Biochemist: The site on this bacterial MerR family transcriptional regulator mixes exposed hydrophobic side chains with many arginines. How does a minibinder cover the greasy parts while accommodating all that positive charge?

The target sequence is MRAEVVHIGEVARRTGLSVHTLRLYERAGLLASEVRRDEAGRRVYSTWDVEWLGNCVKFRASGMPLATISRLARLVREGTGNEAERLEVLREHRRHVITQLARLQDCLDLIDGKVDAYERHLAANGTGEPWQQQPRPDAVTPAP

The starting binder is PTKEERMAAVMAEMRPLMKEFLPLFYKSEAHDGGGAEDWAKTPKADREALTMLQAQRVAAGDTKLYNEPEIKVLQKIAVLLKEYNRIAAE

In silico complex, binder last:
Amino acid sequence: MRAEVVHIGEVARRTGLSVHTLRLYERAGLLASEVRRDEAGRRVYSTWDVEWLGNCVKFRASGMPLATISRLARLVREGTGNEAERLEVLREHRRHVITQLARLQDCLDLIDGKVDAYERHLAANGTGEPWQQQPRPDAVTPAP
Amino acid sequence: PTKEERMAAVMAEMRPLMKEFLPLFYKSEAHDGGGAEDWAKTPKADREALTMLQAQRVAAGDTKLYNEPEIKVLQKIAVLLKEYNRIAAE
Repeated sequence: MRAEVVHIGEVARRTGLSVHTLRLYERAGLLASEVRRDEAGRRVYSTWDVEWLGNCVKFRASGMPLATISRLARLVREGTGNEAERLEVLREHRRHVITQLARLQDCLDLIDGKVDAYERHLAANGTGEPWQQQPRPDAVTPAP
Repeated sequence: PTKEERMAAVMAEMRPLMKEFLPLFYKSEAHDGGGAEDWAKTPKADREALTMLQAQRVAAGDTKLYNEPEIKVLQKIAVLLKEYNRIAAE
């Protein structure tokens, strides 16, 4: 019984990455192991390689820079003993993701308010902008 | 000139070299699948970042994945990238 071998076209299908991107990732050092080739010269990947590339897709989706992924991949290729360095890379990215979540929550709060305002406006058979249902400041008052 | 102007000048020199590199990459790699549409799926900013990473690998002596025309262009990019980073660190 042979270990599963995955060719580059199937890797692209499983990860959602293009074959072009996969080749660039290999050359730029984003893979966590050396890519082997079969007797026909085709790239062969393990299921572990596919899982690693799936993680890269998620890291990219959460805003991790390609240089940071390349650094993490290098640490993994170097083998055991640098786990604290890997952890610090991930901790830094976690802080970044937490910041992004806070920004998205602020955007959601704003959108919720506008949705609510339009729903109230439409329920009152209003037209135009929802703010027209609120008391307006005096048009000739430039104070504060 | 300002720091930002000097960095922009280095980047302006680097961009034509990055454009020169990509056709060399396409020529040297056999396609296992995907067509021209798959090639367009890599965002321009990602292609540039991946090219800079390759230049850094070549500068570090990791040249096994590249042919001589690629190495020549990547070495030029690496010199400019080192200068760019030096200015940024001032």

Structural biologist: Every structure and binding effect here is predicted by computation, and none is measured. Each design changes the binder and is compared with the parent sequence, meaning the best one so far.

Biochemist: Take W to F at position 39, Q to W at 54 and L to N at 65.

Structural biologist: The calculation strongly disfavors them. In the parent, W39 touches target H20, while Q54 and the backbone of L65 hydrogen-bond to target R27. The design has no reliable placement, so I cannot single out a cause.

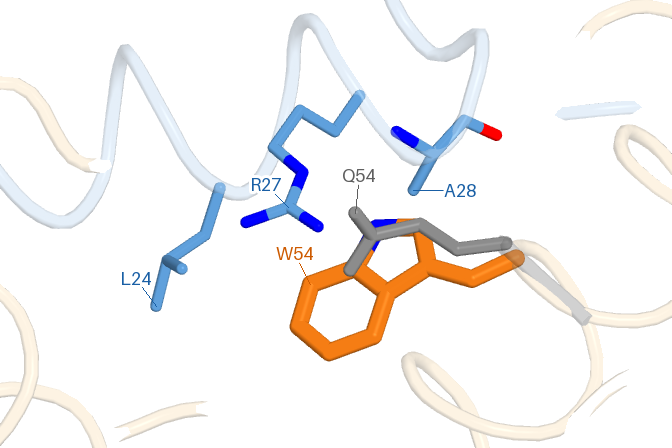
Q to W at position 54 near target L24, R27 and A28, with the old side chain gray, the new orange and target residues blue. The close-ups each come from a single predicted structure, whose polar contacts are dashed; the discussion ignores those that don't recur across predictions.

Biochemist: And D to R at position 46, L to V at 53 and Q to E at 54?

Structural biologist: Strongly disfavored, with no dependable binding geometry. D46 pairs with target R60, which arginine would probably repel. Valine may also fall short of target A28, L66, A67 and S70, where L53 rests.

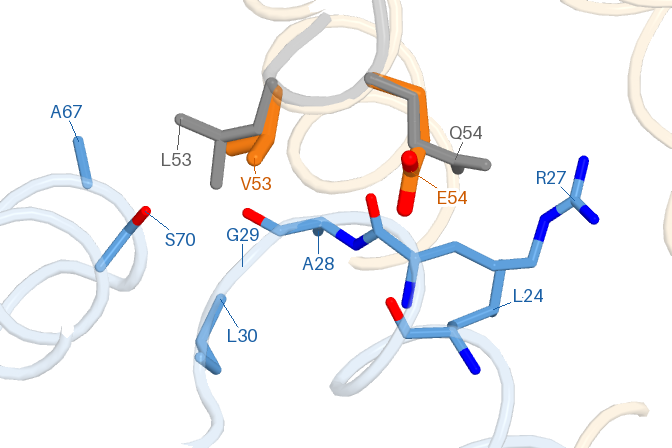
L to V at position 53 and Q to E at 54, overlaid on the parent pose near target R27, A28 and A67.

Biochemist: What about E to R at position 70?

Structural biologist: That is heavily disfavored. A salt bridge to target R27 becomes a meeting of positive charges, and binder L50 loses some packing.

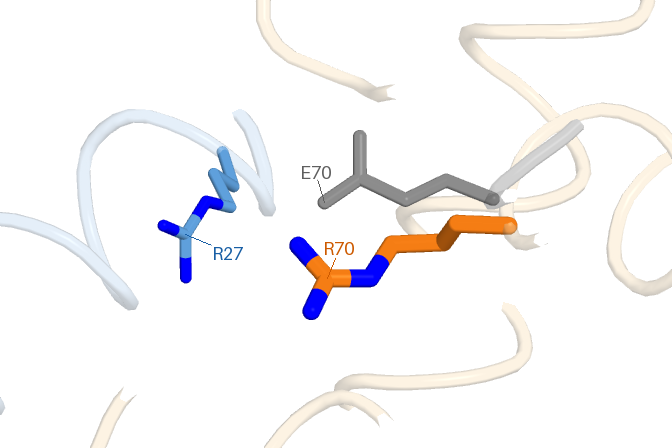
E to R at position 70 beside target R27.

Biochemist: L to F at position 50?

Structural biologist: The calculation strongly disfavors it and finds no convincing pose. L50, on the binder's third helix, nestles among target L24, Y25, A28 and L66. A rigid ring may not fit there.

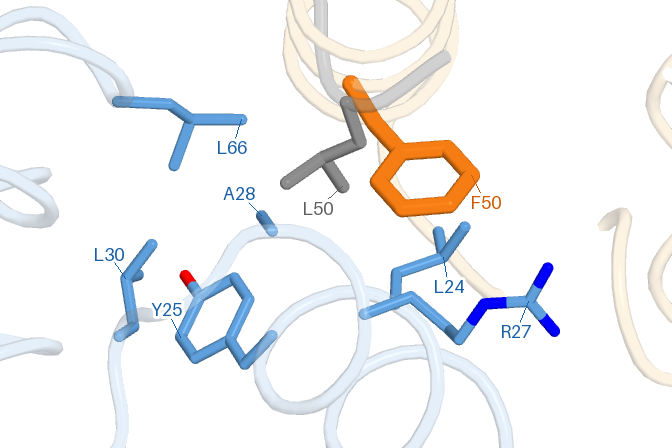
L to F at position 50 among target L24, Y25, A28 and L66.

Biochemist: N to D at position 85?

Structural biologist: It is neither favored nor disfavored. Neither residue makes steady target contact from this spot on the fourth helix, and the parent stays.

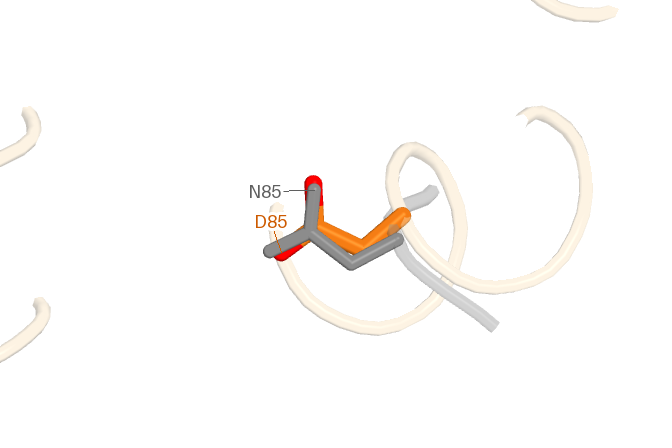
N to D at position 85, with no target residue nearby.

Biochemist: How about F to K at position 21, L to R at 50 and L to D at 65?

Structural biologist: The set is strongly disfavored, and its placement is uncertain. F21 only grazes target R27, while L65 bonds to it. Putting charge into the hydrophobic seat of L50 is a plausible culprit, though not an isolated one.

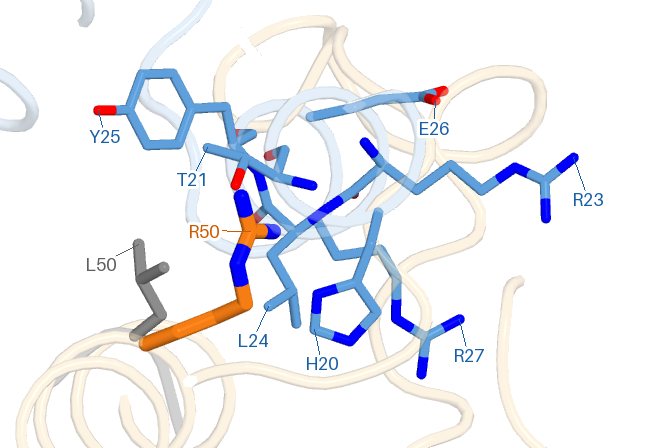
L to R at position 50, overlaid on the parent pose near target L24 and Y25.

Biochemist: G to M at position 33, D to L at 38 and R to W at 57?

Structural biologist: These are heavily disfavored, leaving no trustworthy pose. G33 and D38 have little target contact, but R57 hydrogen-bonds to the backbone of target E26 and R27, which tryptophan is unlikely to reproduce.

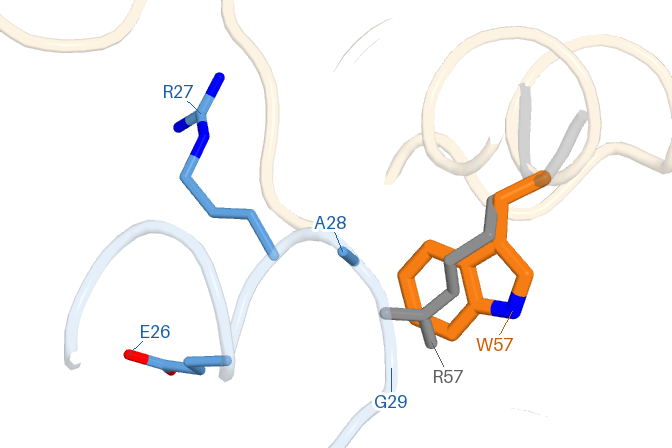
R to W at position 57, overlaid on the parent pose near target E26 through G29.

Biochemist: K to H at position 41, D to L at 46 and L to Q at 50?

Structural biologist: The calculation strongly disfavors this design and cannot place it reliably. K41 normally touches target S18. The other changes remove the acid facing target R60 and make a hydrophobic contact polar, and either could hurt.

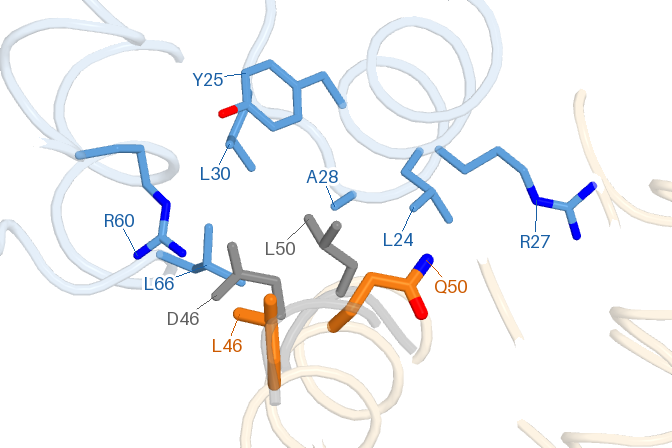
D to L at position 46 and L to Q at 50 near target L24, R60 and L66.

Biochemist: Y to D at position 66?

Structural biologist: Strongly disfavored, with no credible pose. This binder loop tyrosine lies against target R27 and hydrogen-bonds to its backbone. Aspartate offers complementary charge but presumably lacks the reach and surface.

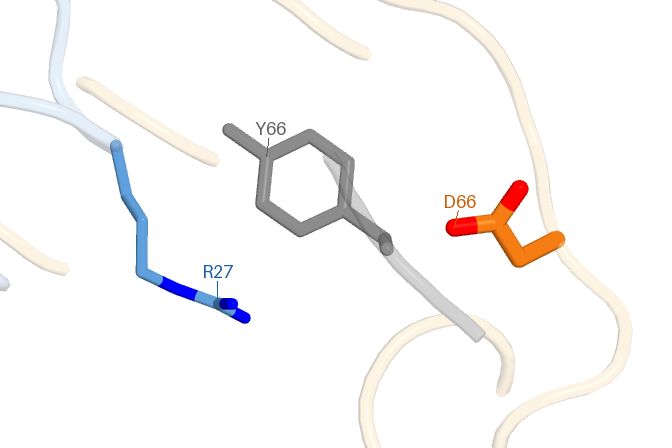
Y to D at position 66, overlaid on the parent pose beside target R27.

Biochemist: E to Q at position 29, L to F at 50 and Y to E at 66?

Structural biologist: The combination is heavily disfavored, and no pose is secure. It removes the charge E29 pairs with target R27 and R43, along with the Y66 ring, and includes a phenylalanine already costly on its own.

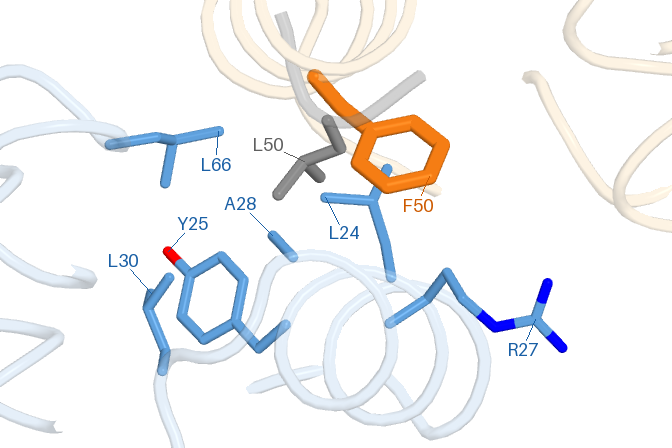
L to F at position 50 near target L24, Y25 and L66.

Biochemist: D to N at position 32?

Structural biologist: The calculation is essentially indifferent, so the parent stays. This loop aspartate only brushes target R23 and R43, and asparagine makes no steady contact. Binder E29 loses its bridge to target R27 without evident cost.

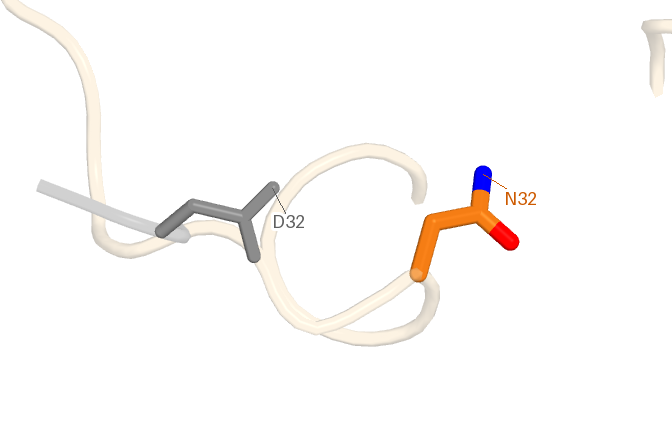
D to N at position 32, with the old binder overlaid on the new pose and no target residue nearby.

Biochemist: Y to N at position 26, A to E at 45 and Q to M at 54?

Structural biologist: The calculation favors this design, which becomes the parent sequence. M54 gives up glutamine's hydrogen bond but still lies against target R27 and A28, and binder S28 gains a hydrogen bond to R27. N26 scarcely reaches target H20, where tyrosine packs, and position 45 remains out of steady contact. Methionine may suit that partly nonpolar surface, but credit belongs to the set.

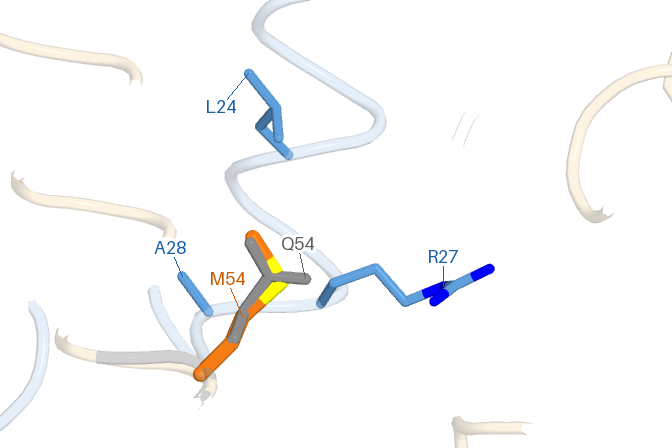
Q to M at position 54 near target L24, R27 and A28.

Biochemist: E to I at position 70?

Structural biologist: It is strongly disfavored. The salt bridge to target R27 disappears, as do hydrogen bonds to that arginine from binder S28 and L65. With both positive and neutral replacements faring badly, the acid itself seems important.

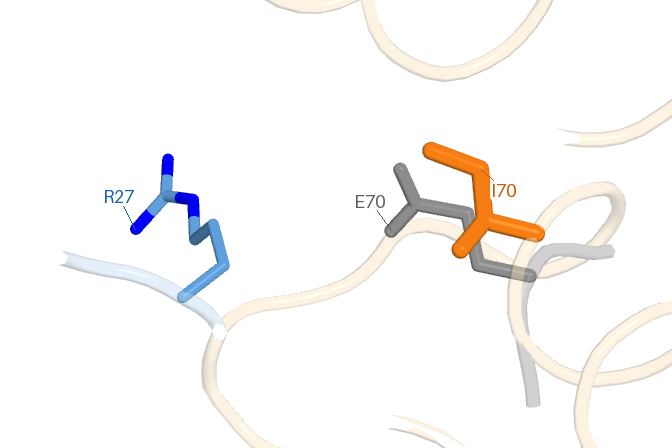
E to I at position 70 beside target R27.

Biochemist: E to Q at position 29, M to Q at 54 and R to E at 57?

Structural biologist: These are plainly disfavored. The binder shifts, and all three positions lose steady contact, including their hold on target R27. Their separate effects are unresolved.

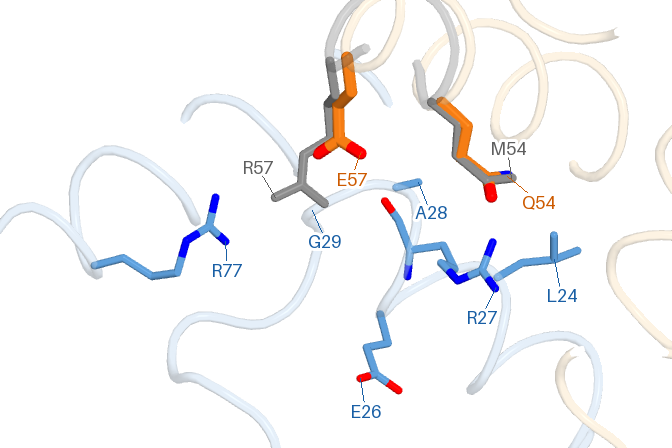
M to Q at position 54 and R to E at 57 near target R27, A28 and R77.

Biochemist: R to W at position 57 alone?

Structural biologist: The calculation strongly disfavors it. Tryptophan removes a like charge near target R77 and still touches G29, but hydrogen-bonds to the backbone of A28 instead of R27. Arginine's fit apparently outweighs any repulsion.

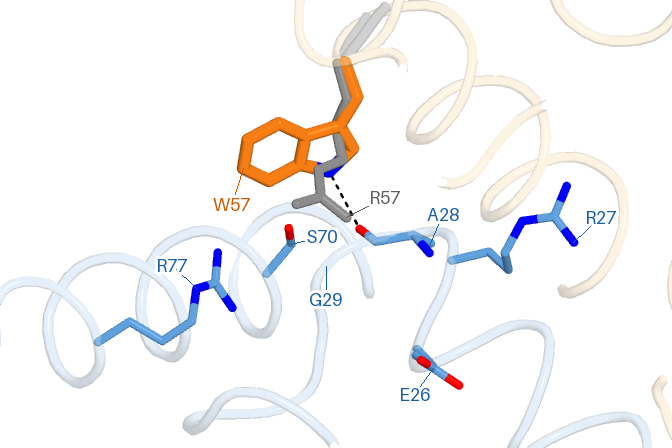
R to W at position 57 near target R27, A28, G29 and R77.

Biochemist: D to E at position 32?

Structural biologist: This is favored and carried forward. In the current parent, D32 forms salt bridges with target R23, R37 and R43. Glutamate gives up R37 but adds packing on R42 and a hydrogen bond to the R43 backbone, perhaps thanks to its extra methylene.

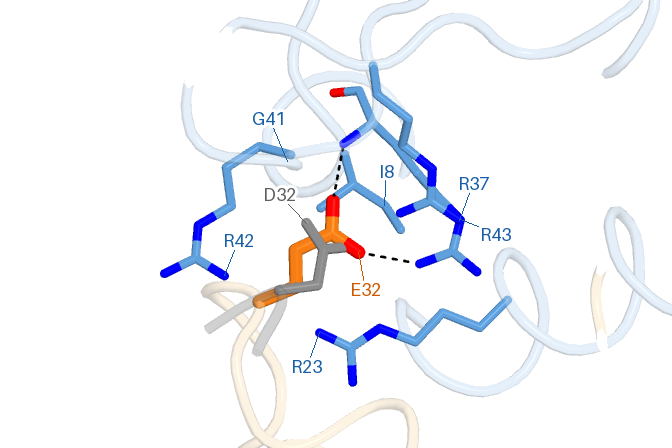
D to E at position 32 near target R23, R37, R42 and R43.

Biochemist: And R to W at position 57 in this parent?

Structural biologist: Again it is heavily disfavored. Hydrogen bonds to the backbone of target E26 and R27 give way to one with A28. Binder E32 and K64 also lose salt bridges, to target R23 and E34 respectively.

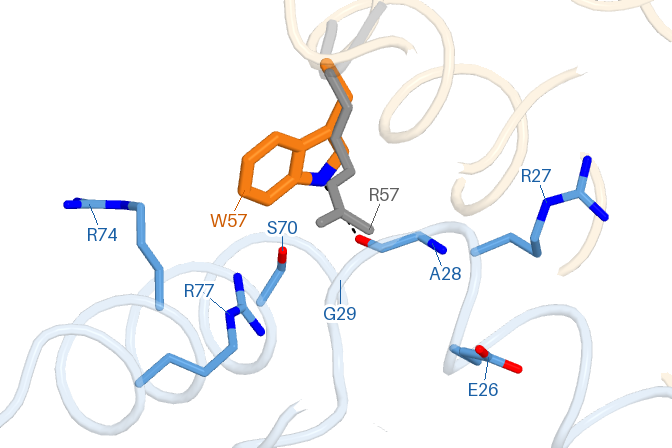
R to W at position 57 near target E26, R27, A28 and R77.

Biochemist: T to H at position 42?

Structural biologist: The calculation plainly disfavors it. This loop threonine hydrogen-bonds to target H20 and T21. Histidine keeps T21 and the packing on L24 but loses the H20 bond. Binder L50 also loses target A28 and L30, suggesting the larger ring disturbs nearby packing.

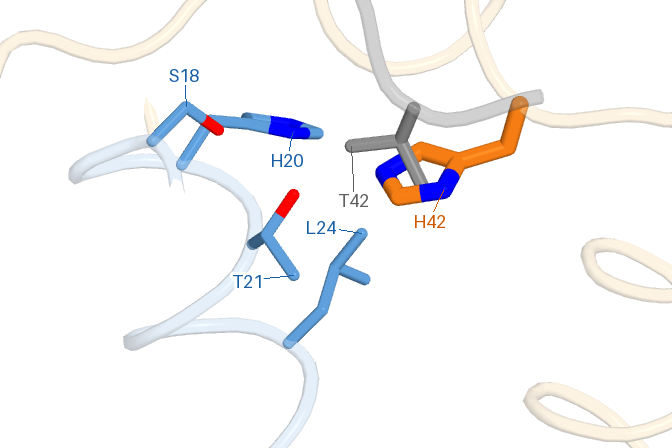
T to H at position 42 near target H20, T21 and L24.

Biochemist: W to E at position 39?

Structural biologist: That change is favored and kept. Glutamate, on the second helix, still lies against target H20. Binder D38 now touches H20 too, and T42 gains a hydrogen bond to the target T21 backbone. Less bulk may let these neighbors settle closer.

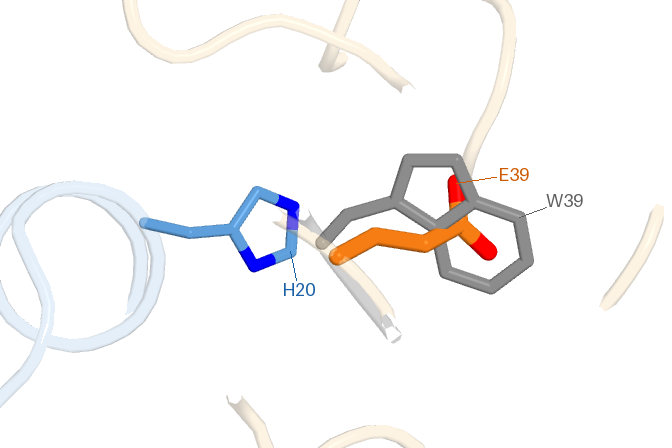
W to E at position 39 beside target H20.

Biochemist: Which design is best overall?

Structural biologist: This one, carrying N26, E32, E39, E45 and M54. It is strongly favored over the start, with a confidently predicted interface.

Its sequence is PTKEERMAAVMAEMRPLMKEFLPLFNKSEAHEGGGAEDEAKTPKEDREALTMLMAQRVAAGDTKLYNEPEIKVLQKIAVLLKEYNRIAAE

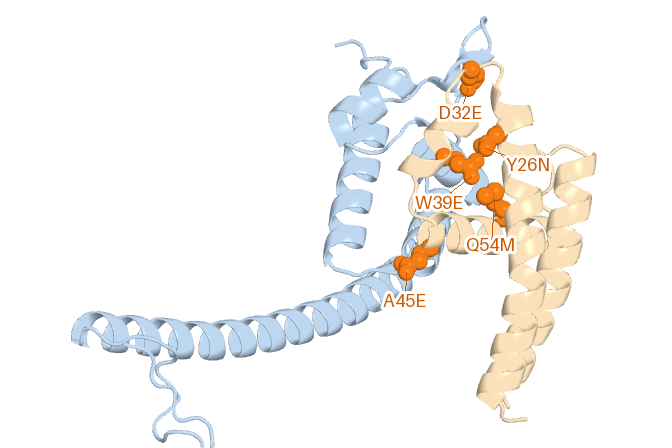
The final complex, with the target pale blue, the binder pale orange and side chains that differ from the start as orange spheres.

Biochemist: So what does this target want from a binder?

Structural biologist: The predictions favor hydrophobic side chains of modest size on the patch around target L24, A28 and L66: binder L50, with L53 and M54 alongside. They favor surrounding target R27 with an acid at 70, tyrosine at 66 and an arginine at 57 that bonds to the target backbone. Binder E29, E32 and D46 meet other target arginines, though 29, 46, 53 and 54 are only changed in combinations. Near target H20 and T21, threonine is preferred at 42, and glutamate over tryptophan at 39.

Avoid bulky rings at 42, 50 and 57, and losing the acid at 70. Negative charge is no universal answer, as aspartate at 66 shows: the models favor it where it can reach an arginine without sacrificing packing.